The target was the tRNA threonylcarbamoyladenosine biosynthesis protein TsaE, from Bacteroidota; the sequence used may be a single domain of it.

Target sequence: MELLVKHPRELDACARALLQTPDLPRVWTFSGPLGAGKTALIQALCRQLGVEEPVTSPTFALINVYACSPDFGGSVFHIDLYRLESVEEALQLGIEEYLDSGRFCFIEWPELLEPLLPERCAHVRIEPLEDSSRKILFLLD

Starting binder: DEERRIRRYRRMFEGFTREELEELLEMYEEWYVKFMKKRENGEDPEKIDRILRRLRILIKVIKELLKEREQ

In silico complex, binder last:
């Protein structure tokens, strides 16, 4: 699936459209160049899931947990692996429990965790275009 | 579908520096050794085989990307 986002105000509609995908995996990876809008799209997705608190990138904490609508499992995990230094660190944090929980996991910088991802994931690629719009590529495993 | 996964990994690594790719390579190679030991010990073989397959592809892709940048 490919979506075009011309303005940040369109992100909520984009997020809603992605969440309507049939047979949707709950572990999602987010890739694209720095400043492409990965966190902004995650914020929009969290809003559609009923997260009411501010969603910020979990830089030093690696994982933030947010309460969401019971219809979506009651919690959402926002994972940012930018500062992860080793596999052992990820395993000591219990990252596999989050990935196997059945809850939505939105993963920025997924490269470090790629070998451990579940068999079926959603992969989001955000590509900036010359006119400041964004192309959103959505691929299911 | 190894070809689809190779294409996804190549796109995933776009924008990474040589130094970042070298760090990932070292880390993935360490993972491979650790998960080979887990496989040898009889741990969850279906899951471990999936992890090892992904690691082989990731290592292959990074090595190819590093060679391309030497030219």
């Amino acid at each position: 699936m490919e979506l075009l986002v011309k303005h940040p105000r369109e992100l909520d509609a984009c997020a809603r459209a992605l969440l309507q995908t049939p047979d949707l995996p709950r572990v999602w990876t987010f890739s694209g160049p720095l400043g492409a809008g990965k966190t902004a799209l995650i914020q929009a997705l969290c809003r559609q899931l009923g997260v009411e608190e501010p969603v910020t990138s979990p830089t030093f904490a690696l994982i933030n947990v947010y309460a969401c609508s019971p219809d979506f499992g009651g919690s959402v995990f926002h994972i940012d692996l930018y500062r992860l230094e080793s596999v052992e660190e990820a395993l000591q944090l219990g990252i596999e429990e989050y990935l196997d929980s059945g809850r939505f996991c939105f993963i920025e910088w997924p490269e470090l965790l790629e070998p451990l991802l579940p068999e079926r994931c959603a992969h989001v690629r955000i590509e900036p275009l010359e006119d400041s719009s964004r192309k959103i590529l959505f691929l299911l495993d | 579908d190894e070809e689809r996964r190779i294409r996804r990994y190549r796109r995933m690594f776009e924008g990474f520096t040589r130094e970042e790719l070298e760090e990932l390579l070292e880390m993935y190679e360490e993972w491979y050794v650790k998960f080979m030991k887990k496989r040898e010990n009889g741990e969850d073989p279906e899951k471990i085989d999936r992890i090892l397959r992904r690691l082989r592809i990731l290592i292959k892709v990074i090595k190819e990307l590093l060679k391309e940048r030497e030219q």

Every complex described here was modelled, and every change in binding was judged by how a structure prediction model rated the interface, never by a laboratory measurement.

## L55N with L58V

Relative to the incumbent, here the starting binder, the variant with L55N and L58V was predicted to bind far worse. Both leucines sat on the binder's third helix, L55 against target P115 and L58 against target P115 and E114. The model settled on no reliable placement for the variant, so the new contacts could not be read. A likely reason is that asparagine put a polar group where a greasy one had met proline, but the two substitutions were not separated. The incumbent stayed.

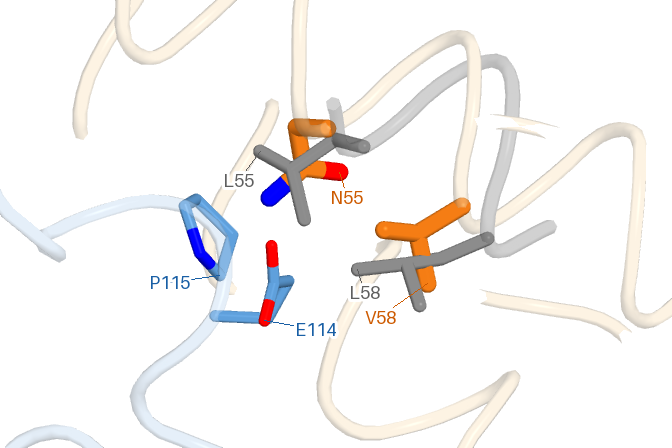
L55N and L58V near target E114 and P115, with the old side chains in gray, the new ones in orange and the target's residues in blue. Dashes in these pictures mark polar contacts in a single prediction; the text follows the consensus of the predictions, so the two can differ.

## Y9L with R11Q

The short version for Y9L with R11Q: likely no change. On the first helix, Y9 had hydrogen-bonded to target E114 and lain against it; L9 kept only the packing. R11 had paired with target E127 while sitting close to the like-charged R125. Q11 lost the salt bridge but kept the hydrogen bond to R125, which came from the binder's backbone and not from the side chain. Losing a favorable charge pair and an unfavorable one together may have roughly cancelled out. The variant was not carried forward.

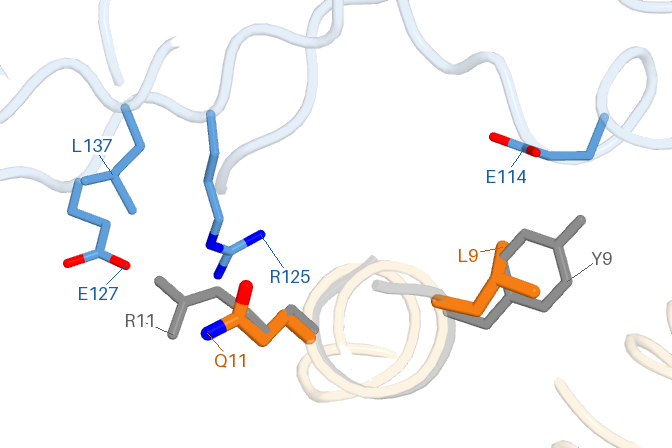
Y9L and R11Q near target E114, R125, E127 and L137.

## F13R with Y28R

F13R with Y28R, binding outlook: likely strongly negative. F13, on the first helix, had made no steady contact with the target. Y28, on the second, had hydrogen-bonded through its side chain to the backbone of target E111 and packed on P115. Again the model gave no trustworthy pose, so what either arginine did remains unknown. The loss of the aromatic ring beside P115 is a plausible contributor, though F13R could not be excluded. The incumbent was retained.

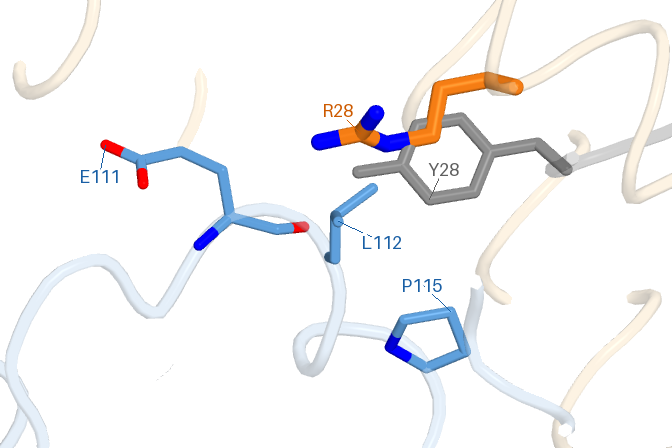
Y28R near target E111, L112 and P115.

## R4L with R54K

With R4L and R54K in place, the binder was expected to match the incumbent. R4 had hydrogen-bonded to the backbone of target L140, and L4 touched nothing steadily. On the third helix, R54 had reached the backbone of target E114, L117 and P118 while packing on P115. K54 kept all of this except the bond to P118. Lysine is also long and positively charged, which probably explains why so much survived. With no predicted gain, the incumbent stood.

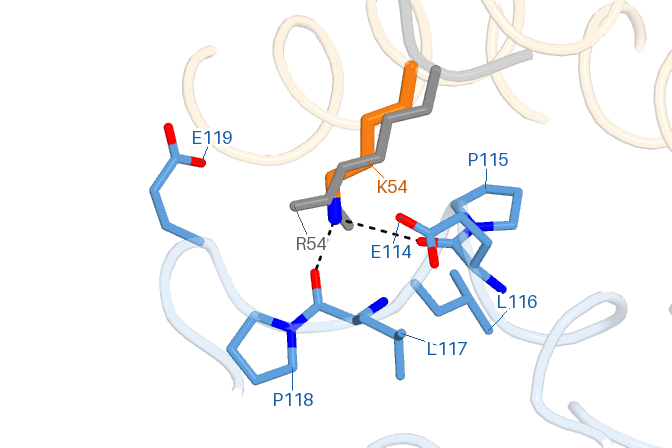
R54K near target E114, P115, L116, L117, P118 and E119.

## F13H with F16R

Relative to the incumbent, the variant with F13H and F16R was predicted to bind far worse. F16, in the loop after the first helix, had packed on target E111. R16 still did so and added a salt bridge to it, while H13 made only slight contact with the same residue. The binder shifted on the target, however: R5 exchanged its salt bridge with E114 for one with E119, and Y9 lost E114 altogether. One new charge pair evidently did not make up for two missing phenylalanines, whichever mattered more. Neither substitution was kept.

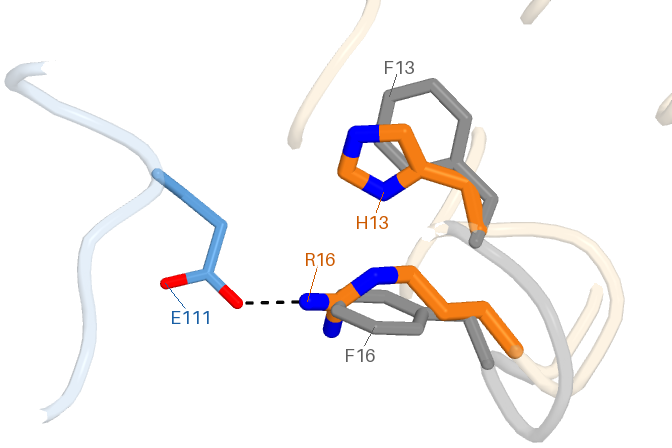
F13H and F16R near target E111, with the old binder laid onto the new pose.

## K34M with L55V

The short version for K34M with L55V: likely better binding. K34, on the second helix, had formed a salt bridge with target E88. M34 gave that up and packed on V87, E88 and L91 instead. V55 kept the contact with P115 that L55 had made. Elsewhere, W31 gained a hydrogen bond to the backbone of L112, and R54 lost its bond to P118. The improvement plausibly came from a greasy side chain meeting V87 and L91, although L55V may have shared in it. This variant became the incumbent.

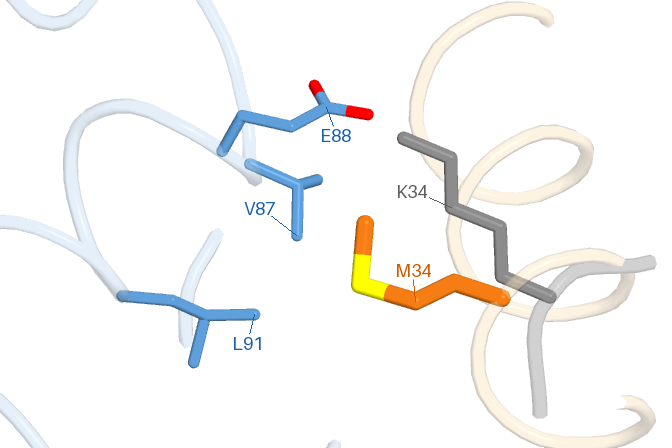
K34M near target V87, E88 and L91.

## E30R with R54N and L58M

E30R with R54N and L58M, binding outlook: likely strongly negative. E30 had only grazed target E88, and R30 found no steady partner. N54 kept one hydrogen bond, to the backbone of P115, and lost the one to L117. M58 stayed on E114 but left P115. R5 also lost its salt bridge with E114, and I51 its packing on P115. Asparagine is shorter than arginine and uncharged, which may explain its reduced reach, but three substitutions came together and the blame could not be divided. The incumbent was unchanged.

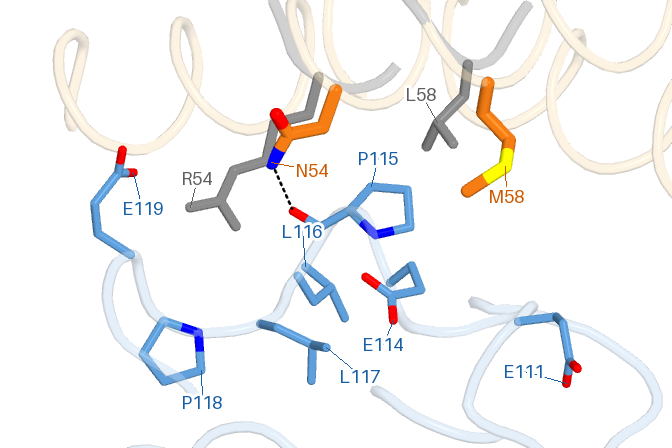
R54N and L58M near target E111, E114, P115, L116, L117, P118 and E119.

## Y28R with W31T

With Y28R and W31T in place, the binder was expected to underperform the incumbent. R28 hydrogen-bonded to the backbone of target L112 instead of E111, and packed on L112 and P115. W31 had covered V87, L112, L113, P115 and L116; T31 kept only V87. The variant thus lost two aromatic residues from the second helix. Its contacts did not show which loss counted, and R28 still touched P115. The incumbent remained in place.

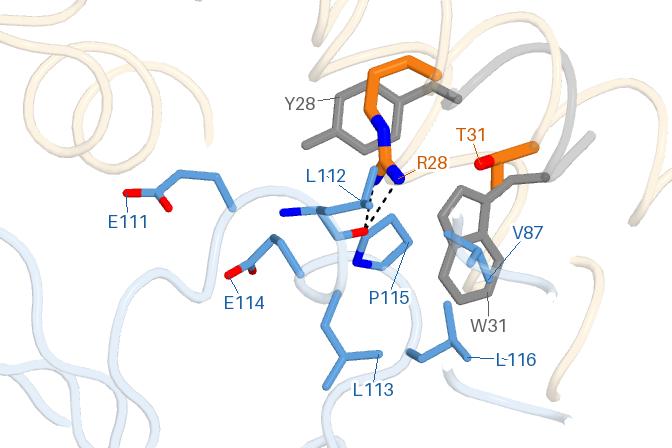
Y28R and W31T near target V87, E111, L112, L113, E114, P115 and L116.

## R11M with W31A

Relative to the incumbent, the variant with R11M and W31A was predicted to bind better. M11 kept the backbone hydrogen bond to target R125 and added packing on R125 and L137, where an uncharged, greasy side chain plausibly suits the surface better than arginine. A31, like T31 before it, touched only V87, so the tryptophan's broad contacts disappeared without a predicted penalty overall. The contacts do not explain why that was tolerated. Both substitutions were carried forward.

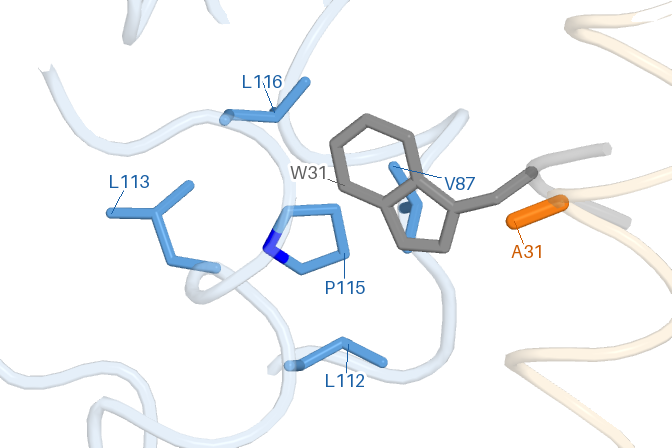
W31A near target V87, L112, L113, P115 and L116.

## G15D with R54Y

The short version for G15D with R54Y: likely worse binding. D15, in the loop, gained a salt bridge with target R125. Y54 still packed on P115 but lost R54's hydrogen bonds to the backbone of P115 and L117. R5 and Y9 also lost their polar contacts with E114, and the backbone of E14 its bond to R125. The lost hydrogen bonds at position 54 probably outweighed the new charge pair, though the pairing left this uncertain. The incumbent stayed.

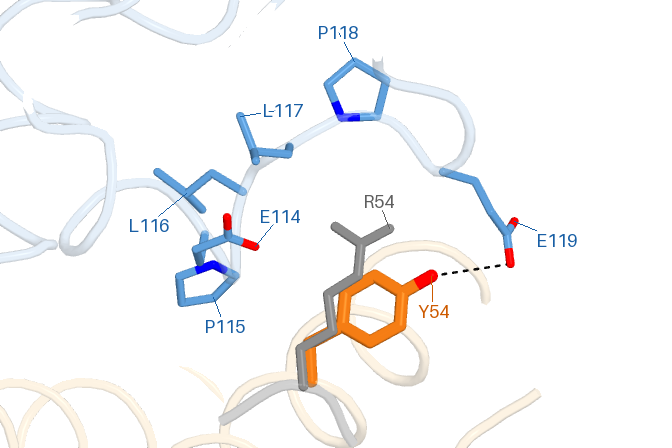
R54Y near target E114, P115, L116, L117, P118 and E119.

## R54Y with R69H

R54Y with R69H, binding outlook: likely negative. Position 69, near the end of the third helix, touched nothing steadily before or after. Y54 only brushed P115 and E119, and again R54's hydrogen bonds were gone. R5 lost E114 and I51 lost L116. Because R54Y had now accompanied two predicted losses with different partners, it was the likelier cause: tyrosine lacks arginine's positive charge. The incumbent was kept.

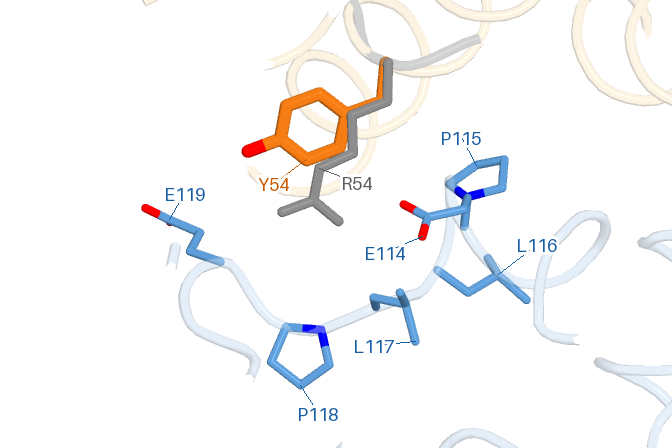
R54Y, from the variant that also carried R69H, near target E114, P115, L116, L117, P118 and E119.

## A31K with L58N

With A31K and L58N in place, the binder was expected to fall far short of the incumbent. A31 had rested on target V87, and L58 on E114 and P115. The model offered no dependable pose, so the new contacts stayed unknown. Both substitutions put polar side chains beside greasy target residues, a reasonable but unseparated explanation. Neither was adopted.

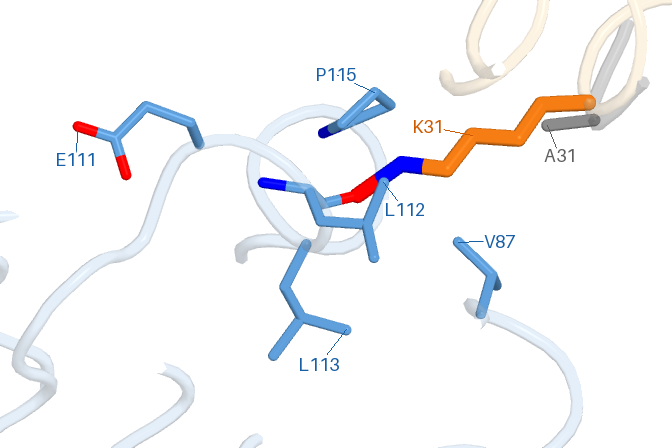
A31K near target V87, E111, L112, L113 and P115.

## Y28F with K47L

Relative to the incumbent, the variant with Y28F and K47L was predicted to bind far worse. The binder took up a different pose, with F28 on target L91 and Q92 and L47 on E97 and Y98. Lost were Y28's hydrogen bond to the backbone of E111 and K47's salt bridge, from the third helix, with E96. Phenylalanine keeps the ring but has no hydroxyl, and leucine has no charge; either lack could have contributed. The incumbent held.

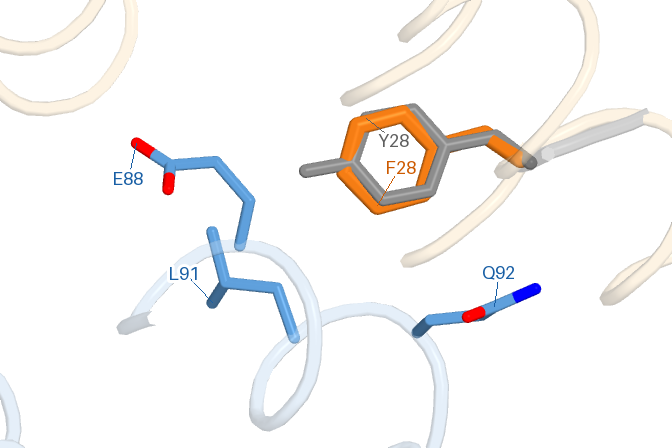
Y28F near target E88, L91 and Q92, with the old binder laid onto the new pose.

## Y28K with R50K

The short version for Y28K with R50K: likely much worse binding. K28 hydrogen-bonded to the backbone of target E111 and L112 but lost the tyrosine's packing on L112 and P115. K50, on the third helix, kept the salt bridge with E119 and lost the packing on it. Hydrogen bonding at position 28 was therefore probably not enough without the ring, though R50K may have added to the loss. The variant was set aside.

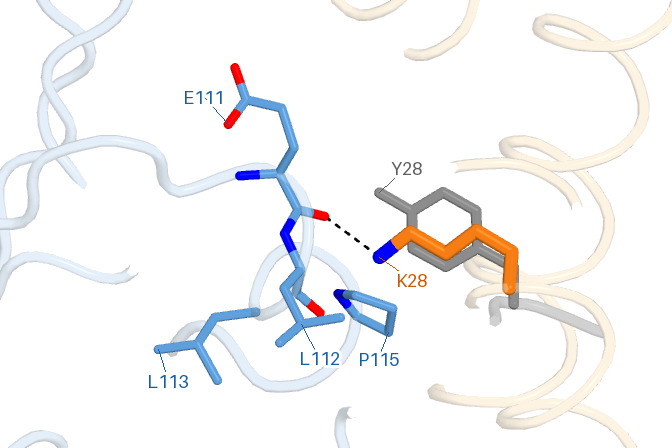
Y28K near target E111, L112, L113 and P115.

## I51A with E70A

I51A with E70A, binding outlook: likely positive. I51, on the third helix, had packed on target P115 and L116; A51 kept only P115. Position 70 had no steady contact in either design. K47 added D100 to its salt bridge with E96, and F35 moved from L91 to P115. These rearrangements were mixed, since R54 also lost its bond to P115, and they do not clearly explain the predicted gain. The variant became the incumbent.

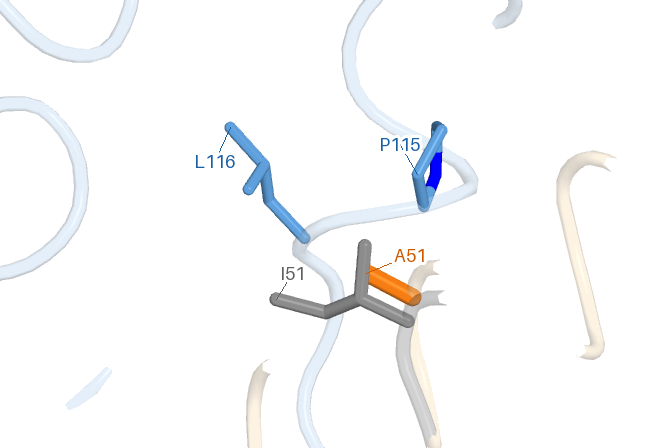
I51A near target P115 and L116.

## R8N with L58V

With R8N and L58V in place, the binder was expected to fall far below the incumbent. R8, on the first helix, had formed a salt bridge with target E114 and had hydrogen-bonded to and packed on H123. N8 merely grazed L139. V58 kept a faint contact with E114 and lost P115. The short, neutral asparagine could not replace arginine's charge, a likely cause, but L58V had also accompanied an earlier large loss. The incumbent stayed.

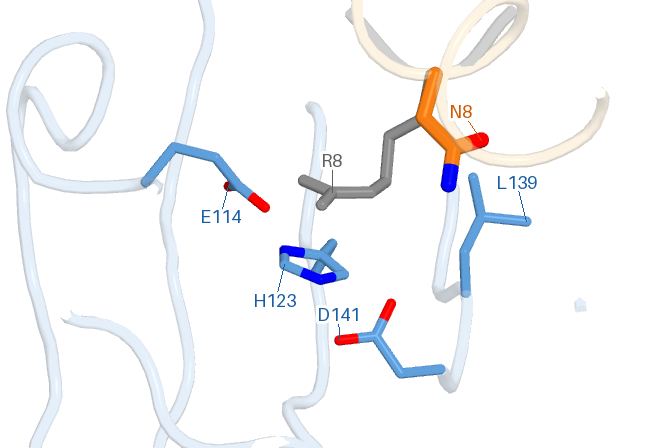
R8N near target E114, H123, L139 and D141.

## E14G with F35Y and K47E

Relative to the incumbent, the variant with E14G, F35Y and K47E was predicted to bind far worse. G14 lost the salt bridge with target R125. Y35, on the second helix, kept V87 but left P115 and L116. E47 replaced an attraction to E96 and D100 with like charge near E96. That reversal is the plainest suspect, but the three effects were not isolated. Nothing was carried forward.

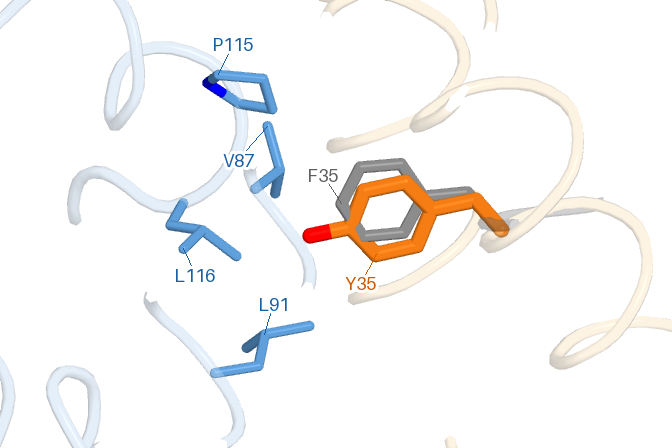
F35Y near target V87, L91, P115 and L116.

## E14S with G15D and M27A

The short version for E14S with G15D and M27A: likely better binding. S14 hydrogen-bonded to target R125, and D15 took over the salt bridge to it while also packing on P33. A27, on the second helix, barely met E85 and L112, where M27 had packed on both and on S86. L24 and Y28 gained packing on L112, while R50 lost its salt bridge with E119. Aspartate's negative charge suits R125, a probable help, though the gain belonged to the trio. All three substitutions were carried forward.

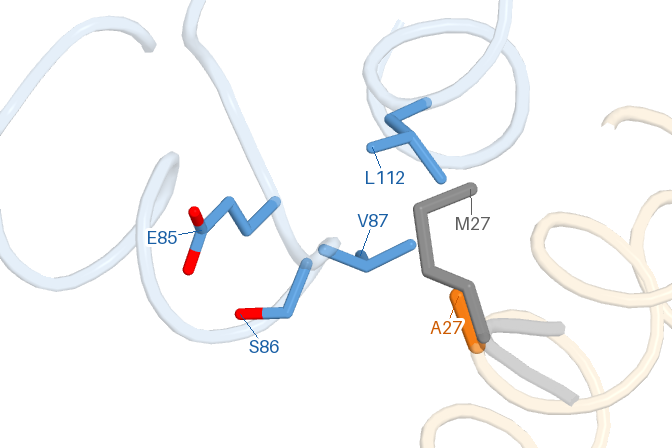
M27A near target E85, S86, V87 and L112.

## The final design and what the target favors

This last incumbent was the best design overall, predicted to bind far better than the start. It carried R11M, E14S, G15D, M27A, W31A, K34M, I51A, L55V and E70A.

Final binder: DEERRIRRYRMMFSDFTREELEELLEAYEEAYVMFMKKRENGEDPEKIDRALRRVRILIKVIKELLKERAQ

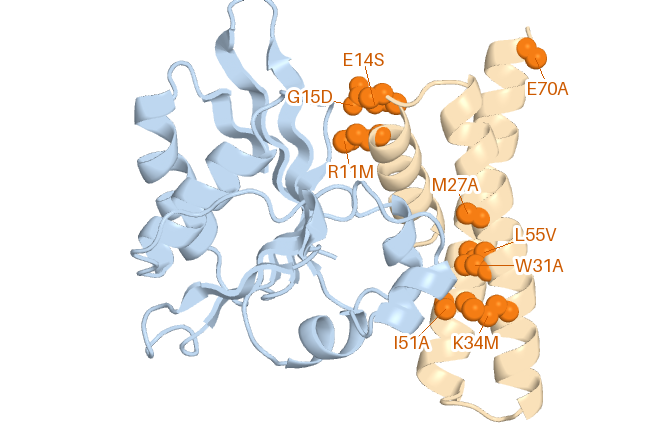
The whole final complex, with the target in pale blue, the binder in pale orange and the side chains that differ from the start as orange spheres.

The predictions favored a binder that covers target P115 and its neighbors with well-chosen greasy side chains and places charges opposite the target's own. L58 appeared to matter most on the greasy side: valine, asparagine and methionine there all came with large predicted losses, though never alone. Position 55 accepted valine. Y28 seemed to need both its ring and its hydroxyl, since arginine, lysine and phenylalanine all accompanied losses. At positions 11 and 34, methionine came with gains.

Among the charged positions, 54 favored a long, positive side chain: lysine came through about even, whereas tyrosine and asparagine did not. R8 suited E114 and H123, and K47 suited the acidic E96 and D100. Near R125, serine at 14 and aspartate at 15 were favored together.

What to avoid, on these predictions, is polar replacement of the leucine at 58, loss of positive charge at 47 or 54, and the assumption that more contact is always better. Alanine at 27, 31 and 51 gave up contacts within variants that were nonetheless predicted to improve. Most substitutions were modelled in company, so these preferences remain provisional until each is tested alone.